An aspartate on a helix of the *Sphingomonas* ribonuclease VapC sat amid hydrogen bonds from an antibody Fv, in a site mixing charged side chains with hydrophobic patches. All structures and effects described here came from a model and remain plausible but untested predictions.

Target: MTIVVDASVAIKFSVEELGSAAALELIRSEPALVAPDLILTEAANAYWAMVRTSRLLMVHAEANLEDLPRYFNRLYPTGTLIKAALTIAFQLRHPVYDCVYVALAEKLGCRLMTADRKFHAKACERYPVDLLPFETDGA

Starting Fv: VH: EVQLVESGGGLVKPGGSLKLSCAASGFTFSNYAMSWVRQTPEKRLEWVATINMGGSYKYYPDSVKGRFTISRDNAKNSLYLQMSSLRSEDTAMYYCARGERGLLLFPLLEYWGQGTSVTVSS VL: EIVLTQSPALMAASPGEKVTITCSVSLSVSSSGLFWYQQKSETSPKPWIYGASKLASGVPVRFSGSGSGTSYSLTISSMEAEDAATYYCQQSSSYPYTFGGGTKLEIK

This is the structural model for those sequences.
């Protein structure tokens, strides 16, 4: 089926961190992955921050960014989603950037997978948003 | 069915050059980073080169950097290894290998070819 | 570069015996980037264990992997004749990527 993913999930495809095993299981299930093209900008900024904090080599960040579109069946123009995203942002009292992904999920009649627990908690009652399943602490 | 078929190995003198090829089938080639791994006569496994999905970023250990060039042609589903300034210690069976998508550029290598033998001898 | 030292280099085990092979890593690595391969004579290596502890497809449940940091192991709970092979550990946590020297396991 078709699944929208945001940058919090997509980063886990190519950089080892908490939840990367769950993100790779998502890829192995072979869904049709889609996102707004905003995901490229958000991933680039995340890679830049990781290089600055020595969590990622610059040459690996560049390779990861080049390869990122190849995980998606389709990337959608962010500009076509902005009006709907702004409405969602007002309803959630949340910055518009995350709401662009929700707008795409609603437009396509599918769900958004996020690794952002705070965003999921805000959005899941009103919008089609799921949380990437991974363990944080041993509980 | 995933298949990887290496070719181009042979006997070559020190200082010589050789180009290895790997034909890929049974999967979307351009969705995977690809690697060369060699096995020496002493049965040691050594990473040789990795190339990202798009083909712009190439990685090598110091032992081959500057002498070997990995490349790919995504339109032809083909991976290449251009070897130059060959040394006796480059004698090995050379494997083309594909890992799972994502996390690591050199992940668990799920599929290996049968290998092509390179002998560097005077 | 990170050196992986496997112990023992060579061993034999009788059918039914518990087998443990170790992989000592010169600097701490992430277990998610620690892999094991099985290689039999005249064949290419096969994926065996990934993420230090997860079995690759088709691997019998008598195999297990464990460890963290600088010390990892592969265990066969009950040796079978088909398990005779060479086993290699490999790390992808740190550039450049490296393999252990191998452990040749023979059946008695």
């Amino acid at each position: 089926m078709t699944i929208v993913v945001d940058a919090s999930v997509a980063i886990k495809f190519s950089v080892e961190e908490l939840g990367s095993a769950a993100a790779l299981e998502l890829i192995r299930s072979e869904p049709a992955l889609v996102a707004p093209d905003l995901i490229l900008t958000e991933a680039a900024n995340a890679y830049w921050a990781m290089v600055r904090t020595s969590r990622l080599l610059m040459v690996h960040a560049e390779a990861n960014l080049e390869d990122l579109p190849r995980y998606f069946n389709r990337l959608y123009p962010t500009g076509t989603l902005i009006k709907a995203a702004l409405t969602i942002a007002f309803q959630l009292r949340h910055p518009v950037y995350d709401c662009v992904y929700v707008a795409l999920a609603e437009k396509l009649g599918c769900r958004l997978m996020t690794a952002d627990r705070k965003f999921h908690a805000k959005a899941c009652e009103r919008y089609p948003v799921d949380l990437l399943p991974f363990e944080t602490d041993g509980a | 069915e995933v298949q990887l078929v290496e070719s181009g190995g042979g006997l070559v003198k020190p200082g010589g050059s050789l180009k290895l090829s790997c034909a890929a089938s049974g999967f979307t080639f351009s969705n995977y980073a690809m690697s060369w791994v060699r096995q020496t006569p002493e049965k040691r496994l050594e990473w040789v080169a990795t190339i990202n999905m798009g083909g712009s970023y190439k990685y090598y250990p110091d032992s081959v950097k500057g002498r070997f060039t990995i490349s790919r042609d995504n339109a032809k589903n083909s991976l290449y290894l251009q070897m130059s300034s060959l040394r006796s210690e480059d004698t090995a069976m050379y494997y083309c290998a594909r890992g799972e998508r994502g996390l690591l550029l050199f992940p668990l290598l799920e599929y290996w070819g049968q290998g092509t033998s390179v002998t560097v001898s005077s | 570069e990170i050196v992986l030292t496997q112990s023992p280099a060579l061993m034999a085990a009788s059918p039914g015996e518990k087998v443990t092979i170790t992989c000592s890593v010169s600097l701490s690595v992430s277990s998610s980037g620690l892999f094991w391969y099985q290689q039999k004579s005249e064949t290419s290596p096969k994926p065996w264990i990934y993420g230090a502890s997860k079995l690759a497809s088709g691997v019998p449940v008598r195999f297990s992997g464990s460890g963290s940091g600088t010390s990892y192991s592969l265990t066969i709970s009950s040796m079978e004749a088909e398990d005779a092979a060479t086993y290699y550990c490999q790390q992808s946590s740190s550039y450049p990527y490296t393999f252990g020297g191998g452990t040749k396991l023979e059946i008695k």

Numbering is sequential along each chain. Antibody residues are marked heavy or light, and unmarked residues, such as that aspartate, Asp67, are the target's. Each trial altered the template, the best design so far.

## Trial 1: Heavy N31E/Y57M

Heavy Asn31 grazed Arg70, while heavy Tyr57, in CDR-H2, lay against Glu62, Ala63 and Glu66. Predicted binding was much weaker. The glutamate still only grazed Arg70, the methionine missed Glu66, and heavy Ser56 lost its backbone hydrogen bond to Glu66. A flexible side chain may have braced the loop less well than a ring.

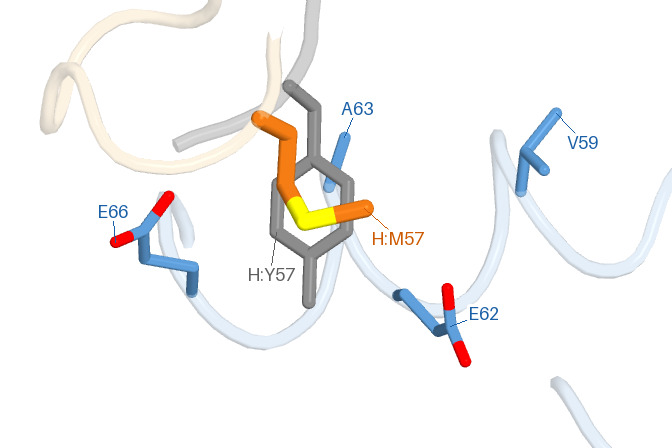
Heavy Y57M near Glu62, Ala63 and Glu66, with the old side chain gray, the new orange and target residues blue. Dashes in these pictures mark polar contacts in a single prediction; the text follows the consensus of the predictions, so the two can differ.

## Trial 2: Heavy G55R/Y57H

Heavy Gly55 brushed Glu66, which heavy Tyr57 packed against. Predicted affinity fell. Histidine kept the tyrosine's contacts, but the arginine approached Arg70, probably causing repulsion, and the heavy Ser56 backbone bond disappeared.

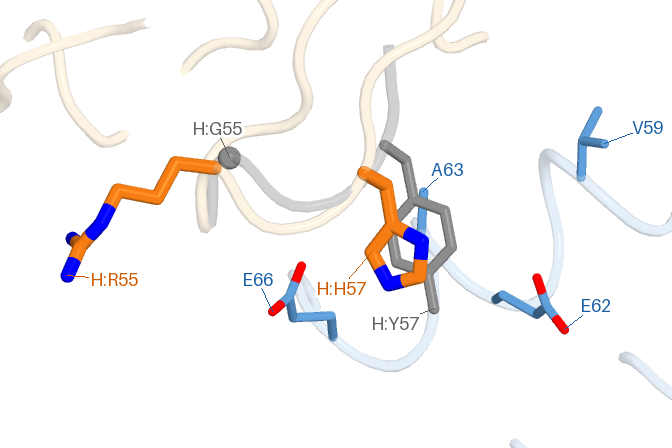
Heavy G55R/Y57H beside Glu62, Ala63 and Glu66.

## Trial 3: Light S31K/Y97Q

Light Ser31 had no stable contact, and light Tyr97 skimmed His60. The pair was expected to enhance affinity and entered the template. Neither new residue held onto the target, so the contacts left the gain unexplained.

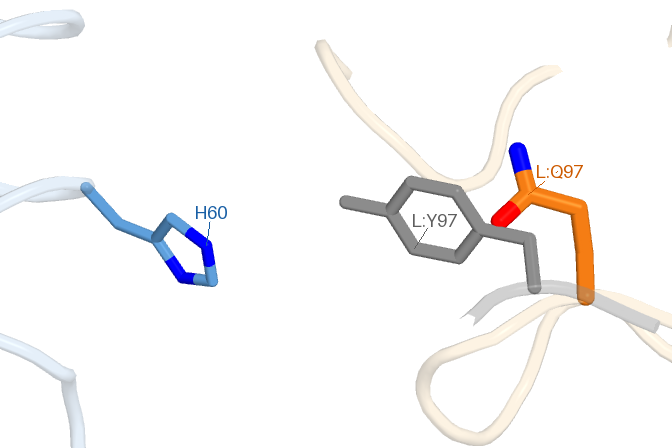
Light Y97Q near His60.

## Trial 4: Heavy Y57W/R101F

Heavy Tyr57 covered Val59, Glu62, Ala63 and Glu66. Heavy Arg101, in CDR-H3, rested on Ile27 and Tyr71 and hydrogen-bonded to the Arg70 backbone. Predicted affinity fell sharply, and the Fv could not be placed reliably. Tryptophan may have been too bulky, and phenylalanine cannot supply arginine's side-chain bond.

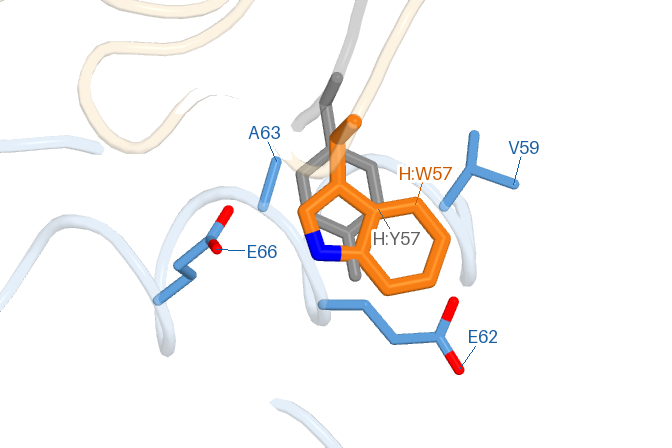
Heavy Y57W with Val59, Glu62, Ala63 and Glu66.

## Trial 5: Light S32R/A52T

Light Ser32, in CDR-L1, hydrogen-bonded to Glu16, whereas light Ala52 had no steady partner. Predicted binding was stronger, and both substitutions were kept. The arginine formed a salt bridge with Glu16 and packed against it and Ala21, while light Ser30 gained a bond to Glu16. Since the threonine made no lasting contact, charge pairing was the likelier cause.

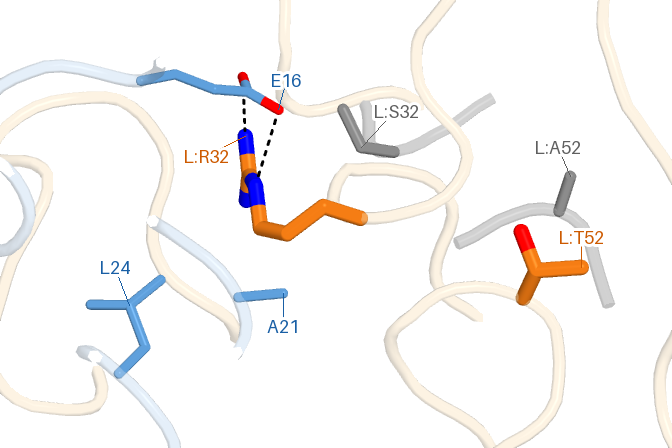
Light S32R/A52T with Glu16, Ala21 and Leu24.

## Trial 6: Heavy S56T/L103F and light Y50N

Heavy Ser56 bonded twice to Glu66. Heavy Leu103 nestled against Ser14, Val15 and Leu24, with a backbone-to-backbone bond to Phe13. Light Tyr50, a framework residue, bonded to Glu25 and leaned on Arg28.

The combination was expected to reduce affinity. Threonine preserved both bonds, but phenylalanine, now against Glu16 and Leu24, lost the Phe13 bond, perhaps through its bulk. Asparagine made no steady contact, and the salt bridge from heavy Glu110 to Arg28 broke.

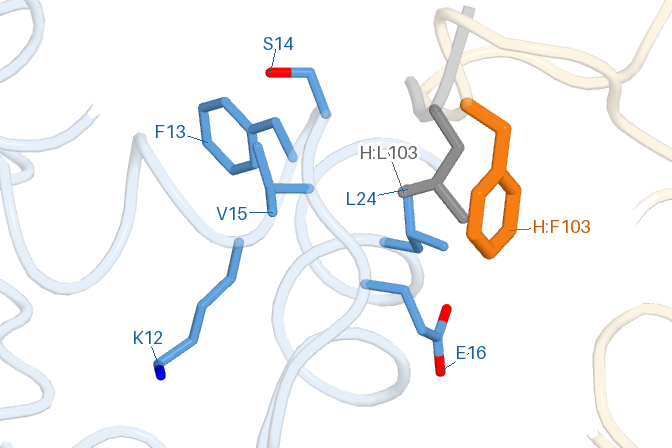
Heavy L103F among Phe13, Ser14, Val15, Glu16 and Leu24.

## Trial 7: Heavy Y59W and light S30E

Heavy Tyr59 packed against His60, and light Ser30 bonded to Glu16. Predicted affinity was essentially unchanged, so the template stood. Tryptophan added a bond to His60 and reached Ala63, while the glutamate, sharing Glu16's charge, lost contact. The effects may have cancelled.

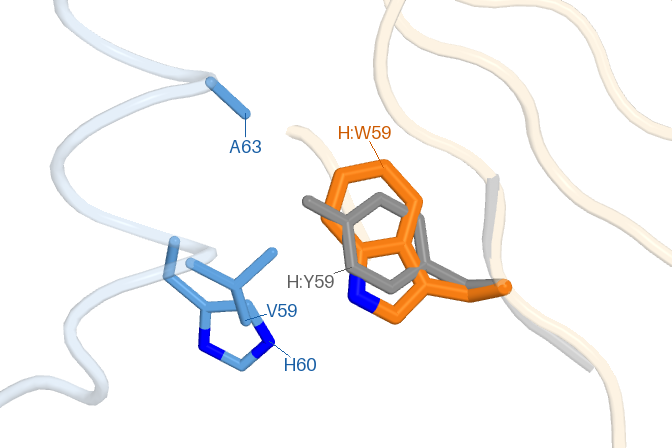
Heavy Y59W with Val59, His60 and Ala63.

## Trial 8: Heavy Y57H/L103V/L105Q

Heavy Tyr57 spanned Val59 to Glu66, heavy Leu103 held the Phe13 loop region, and heavy Leu105 touched His60. Modelled binding was far weaker. Glutamine gained a bond to His60, but histidine retained only Glu62 and Ala63, and valine only Leu24. The smaller side chains probably sacrificed too much packing.

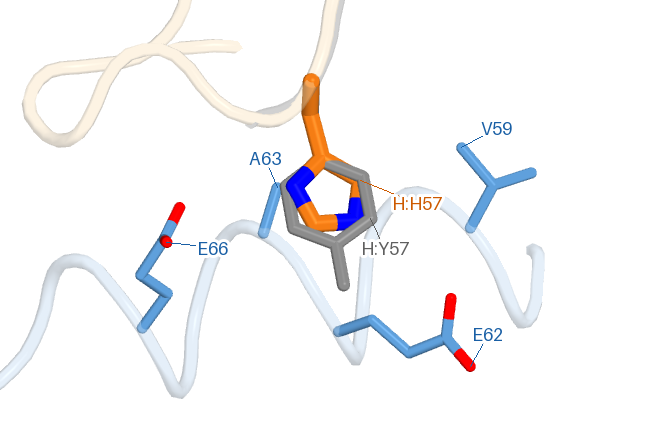
Heavy Y57H beside Val59, Glu62, Ala63 and Glu66.

## Trial 9: Heavy M53P/Y57R/L108F

Heavy Met53 lay across Asp67, Arg70 and Tyr71, its backbone bonded to Asp67. Heavy Tyr57 covered the same helix, and heavy Leu108 grazed Arg28. Predicted affinity dropped steeply, with no dependable binding pose. Proline lacks a backbone NH to offer Asp67, one possible cause among three changes.

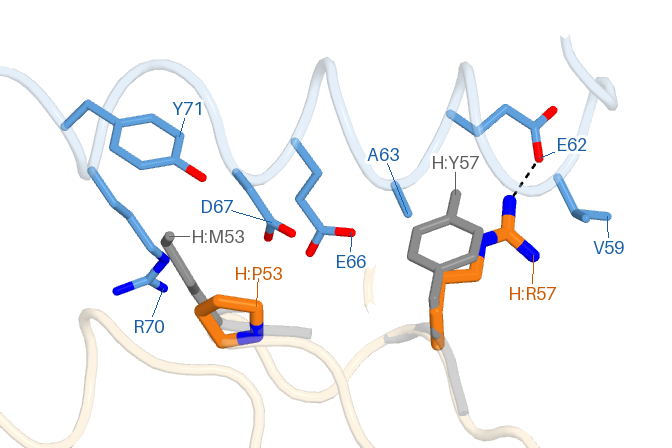
Heavy M53P/Y57R along Val59, Glu66, Asp67, Arg70 and Tyr71.

## Trial 10: Heavy N52M/G54R and light Y50N

Heavy Asn52 bonded to Glu66 and Asp67, the heavy Gly54 backbone to Asp67, and light Tyr50 to Glu25. These substitutions were expected to reduce affinity greatly, and the pose became uncertain. Methionine cannot reproduce the amide's bonds, and arginine may have crowded the turn.

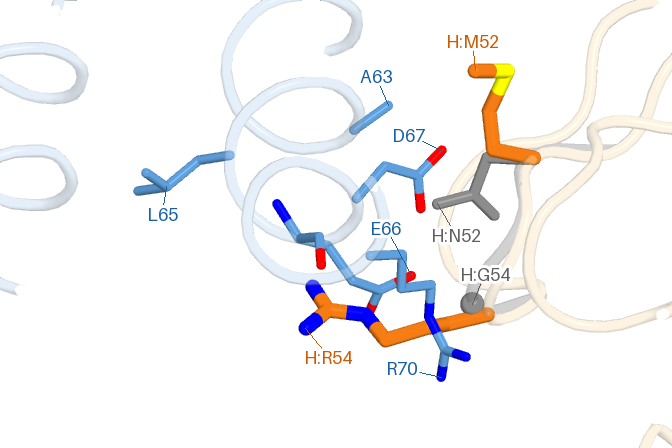
Heavy N52M/G54R, laid onto the template's pose, near Glu66, Asp67 and Arg70.

## Trial 11: Heavy N52G/Y59P

Heavy Asn52 bridged Glu66 and Asp67, and heavy Tyr59 rested on His60. Predicted binding was much weaker. Glycine merely brushed Asp67, proline made no stable contact, and backbone bonds to Glu66 and Arg70 vanished elsewhere. Losing the amide probably loosened CDR-H2, and proline may have distorted it.

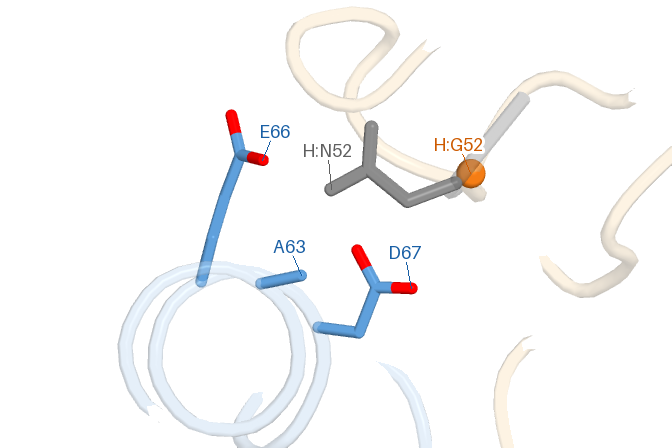
Heavy N52G beside Ala63, Glu66 and Asp67.

## Trial 12: Heavy Y57R and light Y50Q

Heavy Tyr57 lay beside Glu62 and Glu66, while light Tyr50 engaged Glu25 and Arg28. Predicted affinity fell a long way. Arginine formed salt bridges with Glu62 and Glu66, but glutamine lost contact, the pose shifted, and heavy Glu100 parted from Arg28. The new charge pairs apparently could not replace the two rings.

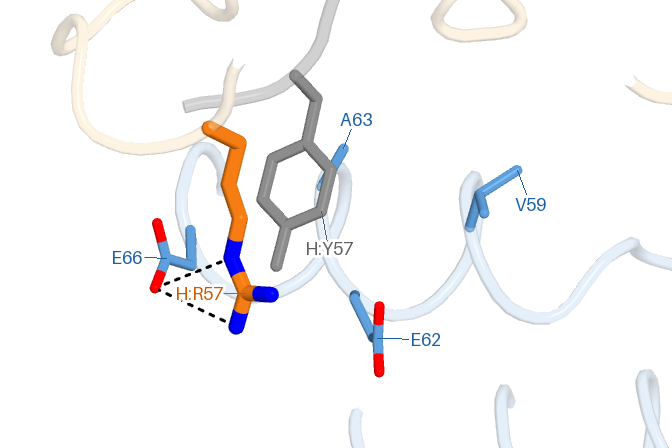
Heavy Y57R with Val59, Glu62, Ala63 and Glu66.

## Trial 13: Heavy L103A and light Y50L

Heavy Leu103 sat against Ser14, Val15 and Leu24, and light Tyr50 against Arg28. The variant's predicted binding was weaker. Alanine only skimmed the surface and lost the Phe13 bond, suggesting it was too small. The new leucine, lacking a ring and hydroxyl, held neither Glu25 nor Arg28.

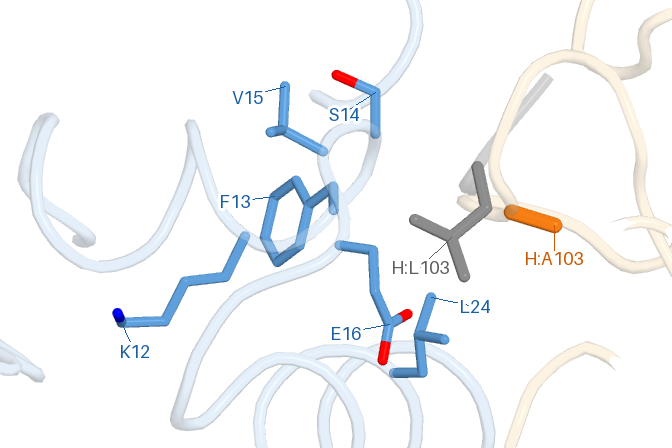
Heavy L103A among Phe13, Ser14, Val15 and Leu24.

## Trial 14: Heavy Y32E/S56P/Y59Q

Heavy Tyr32 brushed Glu30, heavy Ser56 bonded to Glu66, and heavy Tyr59 touched His60. A large fall in predicted affinity followed. The glutamate made no steady contact, and glutamine bonded to His60. Proline, with neither NH nor hydroxyl, lost both Glu66 bonds, plausibly the main cost.

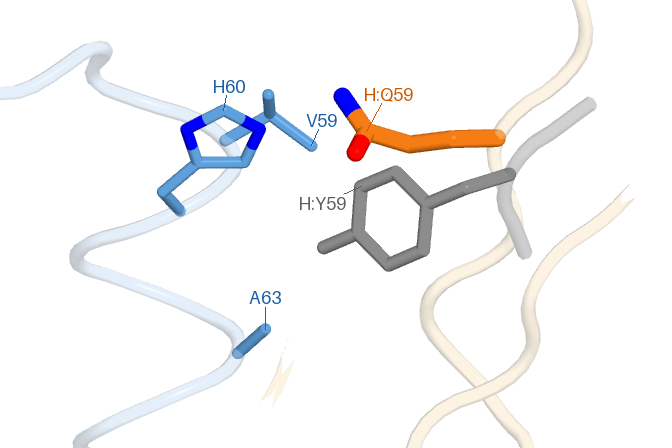
Heavy Y59Q with Val59, His60 and Ala63.

## Trial 15: Heavy Y59A/L104I and light A56L

Heavy Tyr59 packed against His60, heavy Leu104 grazed Ala63 and Asn64, and light Ala56 had no steady partner. Predicted affinity rose, and all three substitutions were adopted. Isoleucine packed against Ala63 and Asn64, while the new alanine and leucine made no stable contact. Heavy Tyr57 left Glu62 and Glu66 to pack against and bond with His60, perhaps using the vacated space.

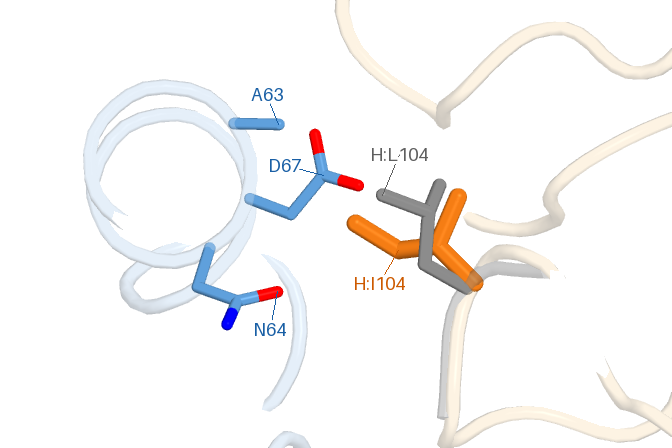
Heavy L104I beside Ala63, Asn64 and Asp67.

## The resulting Fv

The best design combined heavy Y59A/L104I with light S31K/S32R/A52T/A56L/Y97Q. Its interface was confidently modelled, and its predicted binding was far stronger than at the start.

Final Fv: VH: EVQLVESGGGLVKPGGSLKLSCAASGFTFSNYAMSWVRQTPEKRLEWVATINMGGSYKAYPDSVKGRFTISRDNAKNSLYLQMSSLRSEDTAMYYCARGERGLILFPLLEYWGQGTSVTVSS VL: EIVLTQSPALMAASPGEKVTITCSVSLSVSKRGLFWYQQKSETSPKPWIYGTSKLLSGVPVRFSGSGSGTSYSLTISSMEAEDAATYYCQQSSSYPQTFGGGTKLEIK

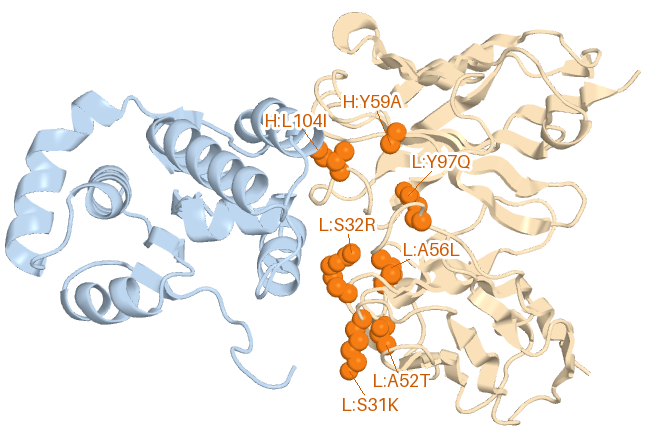
The final complex, with the target pale blue, the Fv pale orange and changed side chains as orange spheres.

## What the target wanted

No substitution was tested alone, so individual roles remained inferences. The predictions favored hydrogen-bond donors facing Glu66 and Asp67: an amide at heavy 52, a small hydroxyl at heavy 56, and the backbone of heavy Met53 and Gly54. They favored tyrosines at heavy 57 and light 50, leucine at heavy 103 against Val15 and Leu24, and isoleucine at heavy 104 against Ala63 and Asn64. Heavy Arg101 lay against Ile27 and Tyr71, light Arg32 paired with Glu16, and heavy Glu100 with Arg28. Heavy 59 needed no ring.

The predictions disfavored prolines in CDR-H2, positive charge near Arg70, resizing heavy Leu103, and trading either tyrosine away, even for new salt bridges.